Interviewer: The binder here covers one face of a β-sheet on the target, a DUF6265 domain-containing protein from Flavobacterium aquatile. What does that surface look like?

Designer: It is mostly greasy, with a polar rim. Target residues F36, V54, I56, F62, V79, V90, F92, I115 and F142 offer nonpolar surface, while E33, E38, E57, D59, E64, K133 and E140 add charge. The structures and the effects on binding are all computed, and nothing here has been tested in the lab.

Interviewer: These are the sequences we begin from.
Target: MFILFSILQSCKNKSQIEEANWFIGDWENASDEGSFREIWTKKNDSVYSGLSIVVIEQDTVFYENVSLEQKNDSVFYNVSVKGQNKDQAVSFYLTSSDNDKLVFENPNHDYPSKITYSKVSKDSIVAEIFGLKDGKKITESFPMSRKQ
Starting binder, 94 residues: MKKKKVVFAFTLFAIIIKALKFSDEELRKLRKEYGGPTVLGTFLIAMMKKSKNPELKKKLAALIRKAKTGEEDDELIEEFIEYRKELKKELKRR

This is the structural model for those sequences.
């Protein structure tokens, strides 16, 4: 085995954003009142782009841009909405990851202050948001199925 | 004035699926917490899409325009509560 091959394998082992490869797809949580849709695509080796959409009666009524961005050894989950926060993103950084769960945190944000994505199967994930609301711990869960 | 919160799509969705189920007092509290046009405007759009009554739709459209100004107005939330009551009556008839 060549030394160059071993060096490339070592560099590859540091890419944390690849633990989010299962995000890629079109995901939906549907209810009688409306649905939530999240669409993730790989933009390049260090950036995954996403769109989070709230749908009522087949029309989009709200959307936000999301992204995963690897900078050096850190992965950031970025959320931005046109017209809010001077169009600047609120960023959460990856604090824990494994094959089935990614945890993103921003301690400077009350709610949410933590966002997690859990893989249940190839076609089923759960997004959860956590934080403090009026001093109380609040959790909201959003199971999502892959749309075909 | 409190620092304005960025409205996350997850948070908005959790609130919207409960929009017709909140008490009037819970709605007043939500308005104070989420000032500006995003939450209230989205509720109003959702209500307008569910209504088949053209007069109620006109009232909701006018209130959507008021909500876009971003003003904190006690009259604005009370009009919303009134129109939500009208929509609930309409949906019961179906």

Designer: That binder is the first template. Its helix 1 lies over the sheet, with F10 and F13 against target F36 and F142, and A9 against F36 and F62. The loop before it reaches V90 and P112, and K49 on helix 3 pairs with D59.

Interviewer: The first candidate carries the swap I45->S, on helix 3. What does I45 do?

Designer: Very little: it only grazes target V61. The swap is predicted to be harmless, with the candidate level with the template, which stays as it is. S45 grazes V61 just as lightly, so there was probably little contact to lose.

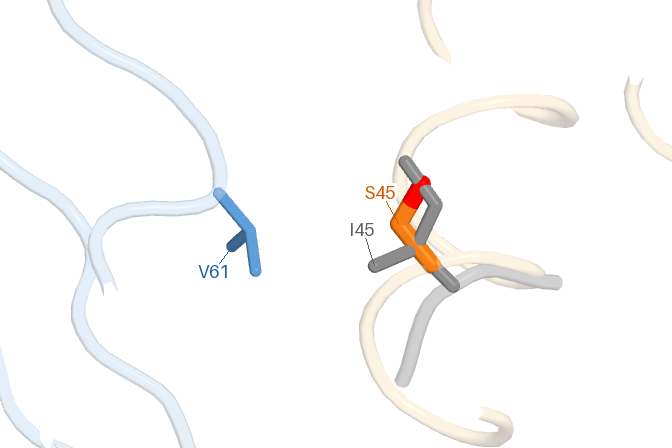
I45->S on the binder, old side chain gray and new one orange, beside target V61 in blue. Here and below, any dashes link polar atoms that lie close in one sampled model; a bond that most other predictions lack is treated as absent in the text.

Interviewer: Next is A9->K, on helix 1.

Designer: A9 is a small residue in a busy spot. It touches target F36, S52, F62 and E64, and its backbone hydrogen-bonds to E64. With lysine there, predicted affinity is lower, so the template is kept. K9 gains a salt bridge with target E38 and holds the backbone bond, but its contact with F62 is gone. A likely reason is that a long, charged chain suits this partly greasy spot less well, and the new salt bridge doesn't make up for it.

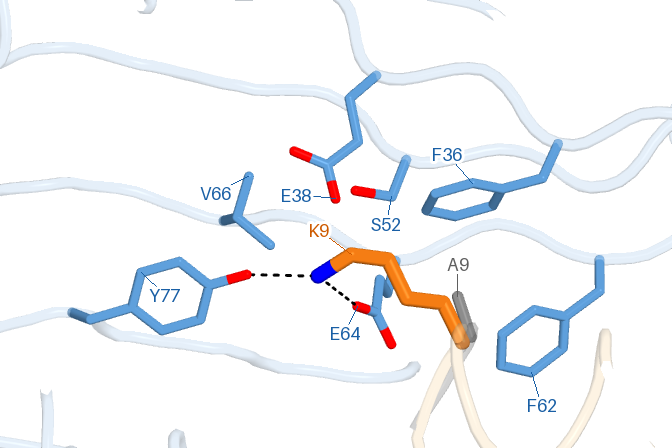
A9->K on the binder, near target F36, E38, S52, F62 and E64.

Interviewer: Now F13->V, further along the same helix.

Designer: F13 reaches a lot of the target: N29, G34, S35, F36, V54 and F142. The valine candidate is predicted to bind worse, and F13 stays in the template. V13 still meets F36, V54 and F142 but no longer reaches N29, G34 or S35. The smaller side chain probably leaves part of that surface uncovered.

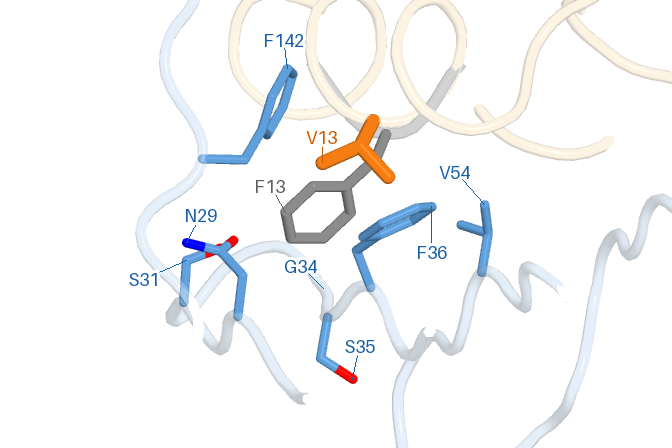
F13->V on the binder, near target N29, G34, S35, F36, V54 and F142.

Interviewer: I16->K puts a charge on helix 1. What was the isoleucine touching?

Designer: It brushes target V54 and I56, no more. Even so, the candidate scores far below the template, which doesn't change. The model finds no reliable placement for this binder, so there are no new contacts to read. The inference is that a positive charge is a poor match for a spot facing two nonpolar residues.

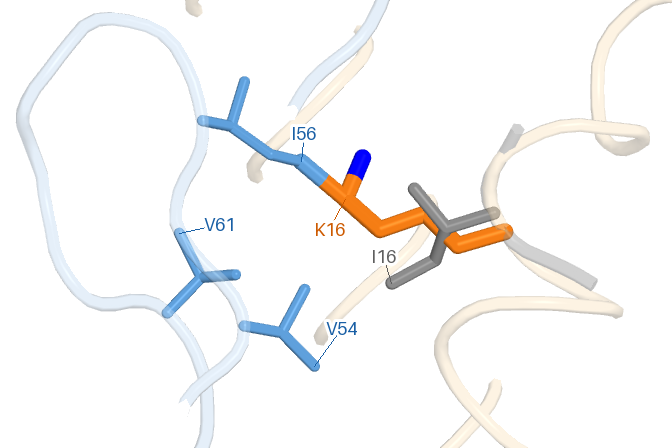
I16->K on the binder, near target V54 and I56.

Interviewer: Y34->W swaps one aromatic residue for a larger one, in a loop.

Designer: Y34 lightly touches target Y111 and K133. Swapping it makes no real difference to predicted affinity, and the template keeps its tyrosine. W34 does sit more fully against both residues, while F8 elsewhere trades V90 for I115. Perhaps the extra contact lies at an edge that contributes little, though the contacts alone don't settle it.

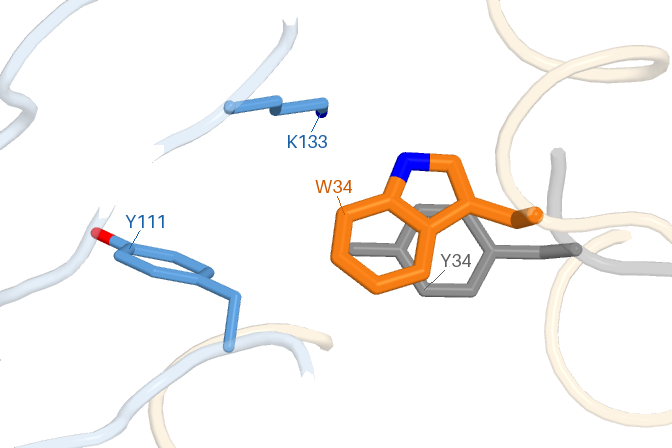
Y34->W on the binder, near target Y111 and K133.

Interviewer: Back to position 9, with A9->F. Does this one have a chance, given the phenylalanines nearby?

Designer: The old residue is the same alanine, against F36, S52, F62 and E64 with its backbone bonded to E64. Filling the spot with an aromatic ring is expected to hurt badly, and the template stands. No trustworthy pose comes out, so the contacts can't say why. Size is the plausible culprit: the ring is much bulkier than the methyl group it replaces.

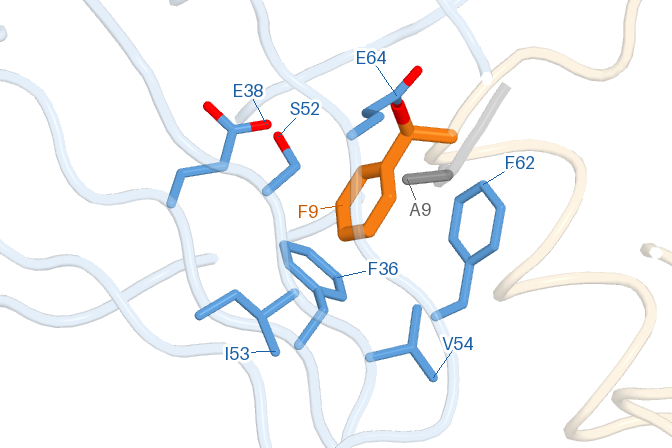
A9->F on the binder, near target F36, S52, F62 and E64.

Interviewer: F13->Y adds a single hydroxyl to the residue we discussed earlier.

Designer: F13 covers N29, G34, S35, F36, V54 and F142, using only nonpolar contact. The swap is predicted to be helpful, so Y13 joins the template. It keeps every one of those contacts and adds hydrogen bonds to the side chains of N29 and S31 and to the backbone of N29 and G34. The ring still suits the greasy part, and the hydroxyl probably helps by giving the polar neighbors a partner.

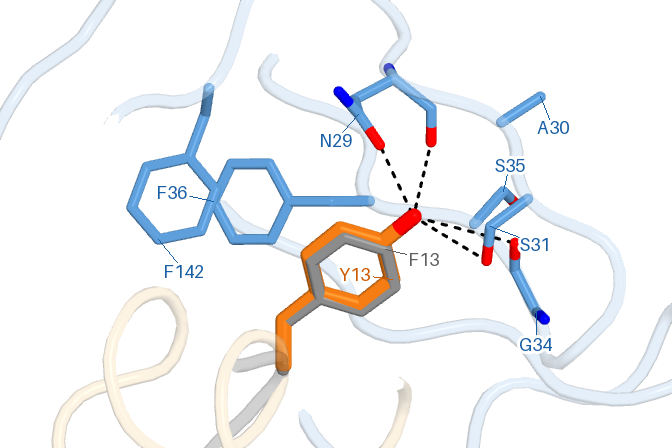
F13->Y on the binder, near target N29, S31, G34, S35, F36 and F142.

Interviewer: With Y13 in place, the next swap is E33->K on helix 2. The target has an E33 too, so which is this?

Designer: This is the binder's E33, which forms a salt bridge with target K133. The lysine candidate scores below the template, and the glutamate remains. K33 merely skims K133 and D134, and the salt bridge is gone. Reversing the charge sets lysine near lysine, and that repulsion is a reasonable explanation, although some loop and helix 3 contacts shift as well.

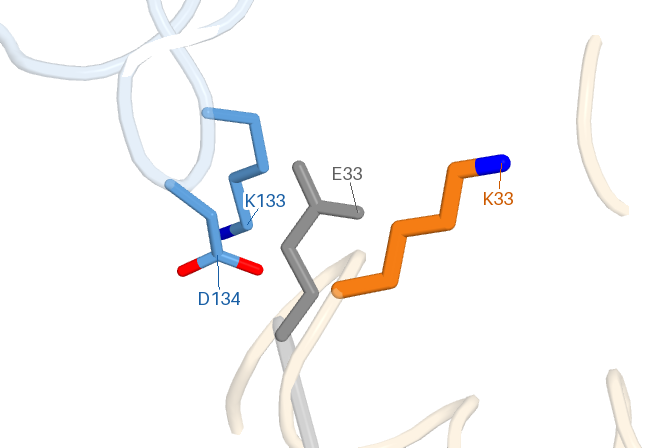
E33->K on the binder, near target K133 and D134, with the old binder laid onto the new pose.

Interviewer: A9->G goes the other way in size at position 9.

Designer: It removes the methyl group that touches F36, S52, F62 and E64. Predicted affinity is lower again, and alanine stays in the template. G9 keeps only the backbone hydrogen bond to E64. Losing that small nonpolar contact is one likely cause; glycine also tends to loosen a helix, which may add to it.

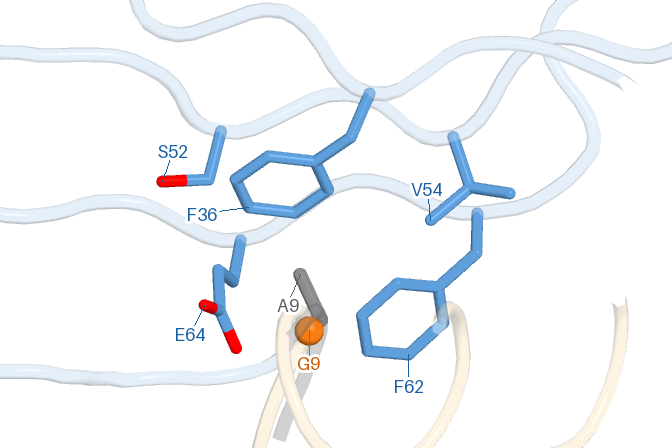
A9->G on the binder, near target F36, S52, F62 and E64.

Interviewer: What about I16->A, which stays nonpolar but is shorter?

Designer: In the current template, I16 lightly touches target E33 and I56. The alanine version is predicted to bind worse, so it isn't carried forward. A16 still grazes I56 but has lost E33. Y13 also gives up its bond to the backbone of G34, and F10 its contact with Y117. The shorter side chain probably fills the space less well, though those shifts elsewhere may matter too.

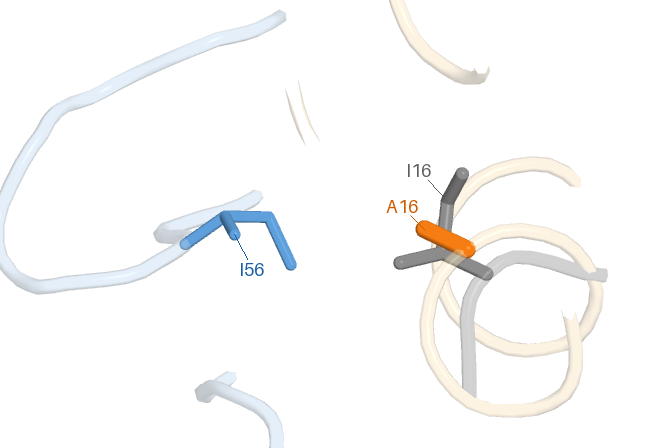
I16->A on the binder, near target I56.

Interviewer: K49->A takes a charge off helix 3.

Designer: K49 rests against I56, E57 and D59 on the target and forms a salt bridge with D59. Without it, the candidate is expected to bind less well than the template, which keeps its lysine. The binder also settles in a different pose, where A49 meets F142 instead. Losing the attraction to the acidic patch is a fair guess at the cause, but the changed pose makes a residue-by-residue comparison shaky.

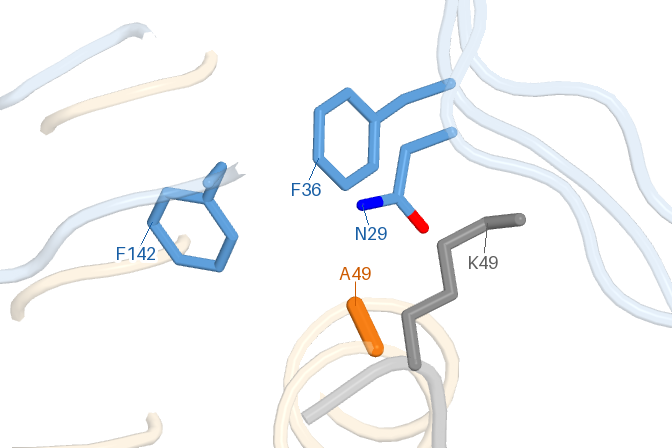
K49->A on the binder, near target F142, with the old binder laid onto the new pose.

Interviewer: V6->F moves us to the loop before helix 1.

Designer: V6 makes only slight contact with target Q84 and N85. The larger residue is predicted to be helpful, and F6 enters the template beside Y13. It spreads over V79, V81, Q84, N85 and V90. Y13 and I17 each lose a minor contact, at G34 and E33 of the target. The likely gain is nonpolar surface: a ring can cover valines that the shorter side chain leaves exposed.

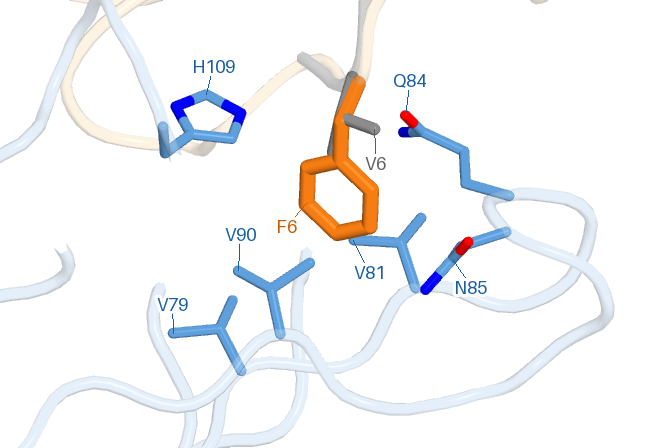
V6->F on the binder, near target V79, V81, Q84, N85 and V90.

Interviewer: I17->R next, another charge on helix 1.

Designer: I17 just touches target S31 and E33. The arginine candidate ranks about even with the template, so nothing is carried forward. R17 rests against S31 but shows no salt bridge with E33. This position seems to sit at the margin, where a charged side chain is tolerated without earning much.

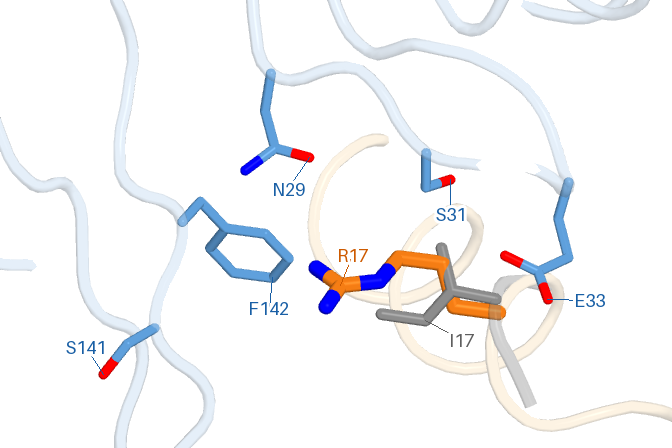
I17->R on the binder, near target S31 and E33.

Interviewer: F6->L asks whether another nonpolar residue would do in the loop.

Designer: F6 now covers V79, V81, Q84, N85 and V90. With leucine, the candidate scores below the template, and the phenylalanine stays. L6 keeps contact with N85 alone, and the salt bridge between binder E33 and target K133 also disappears. Leucine is greasy but lacks the broad, flat ring, which may be why it covers less; the lost salt bridge could contribute.

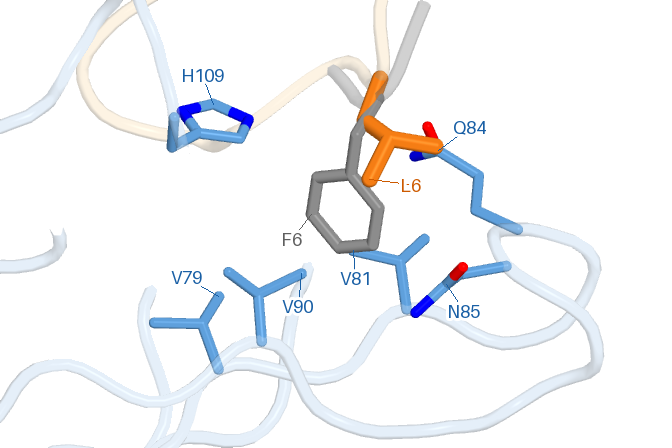
F6->L on the binder, near target V79, V81, Q84, N85 and V90.

Interviewer: Y13->H keeps a ring that can hydrogen-bond. Is that enough?

Designer: Y13 has both roles to fill: hydrogen bonds to N29, S31 and the backbone of G34, and nonpolar contact with F36, V54 and F142. Histidine is predicted to be very harmful here, so the tyrosine stays. The model gives no dependable pose, leaving the contacts silent. Histidine's ring is smaller and more polar, which would suit the phenylalanines less well.

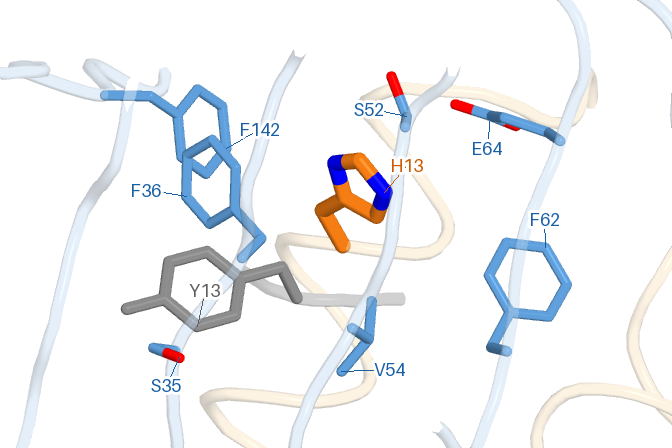
Y13->H on the binder, near target S35, F36, V54 and F142.

Interviewer: I16->L is a subtle one, with the same atoms in a different shape.

Designer: I16 still only grazes target E33 and I56. Predicted affinity is higher with leucine, and L16 goes into the template. It now sits firmly against both residues. Since the two side chains are equally greasy, shape is the probable difference, with leucine reaching the surface better.

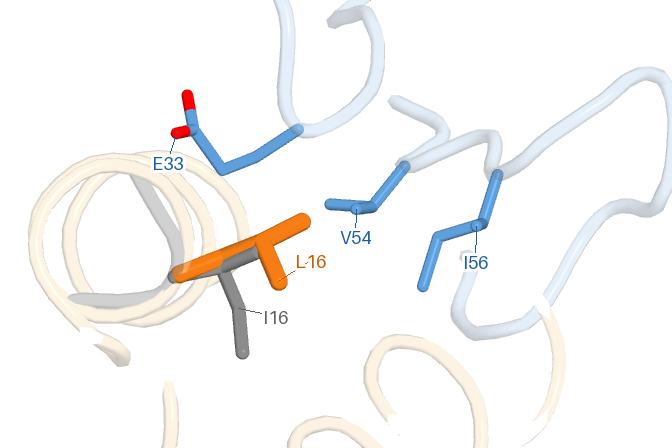
I16->L on the binder, near target E33, V54 and I56.

Interviewer: And L12->W, in the middle of helix 1?

Designer: L12 rests against target F62. Tryptophan there is expected to hurt a great deal, and the template keeps L12. W12 actually touches more, reaching V54 as well as F62, while T38 loses its contact with F62. The listed contacts don't explain so large a drop; crowding by the bulky side chain is only a possibility.

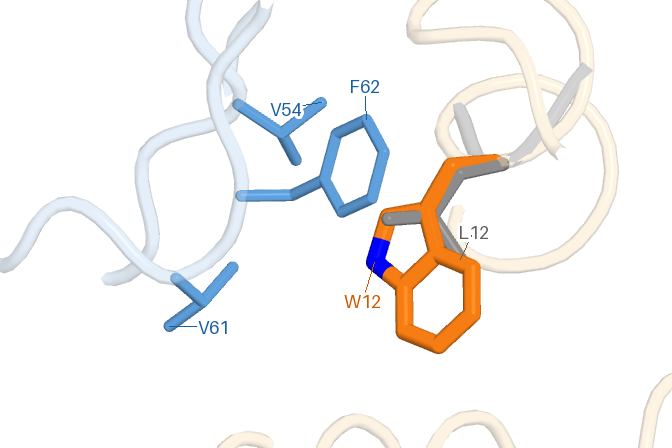
L12->W on the binder, near target V54, V61 and F62.

Interviewer: That was the last candidate. Which design comes out on top?

Designer: The template as it now stands, with three swaps from the start: V6->F, F13->Y and I16->L. Each was predicted to help when added alone, and together they score far above the starting binder. The pose is modelled with confidence.
Final binder: MKKKKFVFAFTLYAILIKALKFSDEELRKLRKEYGGPTVLGTFLIAMMKKSKNPELKKKLAALIRKAKTGEEDDELIEEFIEYRKELKKELKRR

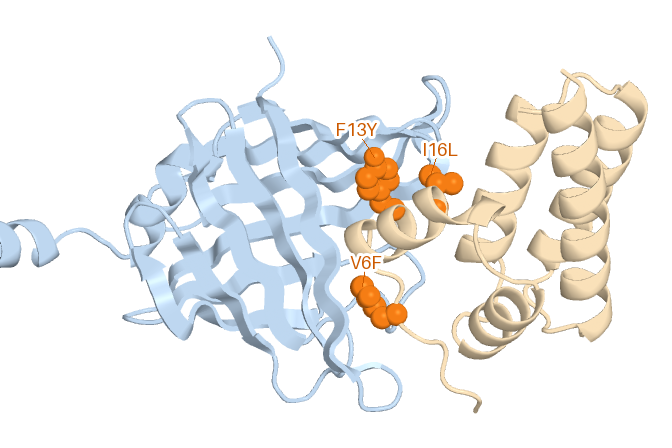
The whole final complex, target pale blue and binder pale orange, with the swapped side chains F6, Y13 and L16 as orange spheres.

Interviewer: So what does this target want from a binder?

Designer: The predictions favor a greasy helix with a few well-placed polar groups. Position 13 wants a tyrosine: a ring for F36, V54 and F142, and a hydroxyl for N29, S31 and G34. Phenylalanine is second best, while valine and histidine do worse. Position 6 wants a phenylalanine to cover V79, V81 and V90, which neither valine nor leucine does as well.

Position 16 favors leucine against I56, with alanine too short and lysine the worst choice. Position 9 wants alanine exactly: glycine gives up contact, and lysine and phenylalanine are both predicted to do worse. At position 12, leucine is better left alone than replaced by tryptophan.

At the rim, charge should oppose charge. The predictions favor glutamate at 33, facing K133, and lysine at 49, facing D59, though the evidence at 49 is clouded by a shifted pose. Positions 17, 34 and 45 tolerated the one swap each received, so they are weaker places to look for gains. F8, F10 and A14 also touch the target, but no swap tested them, so their importance remains an assumption.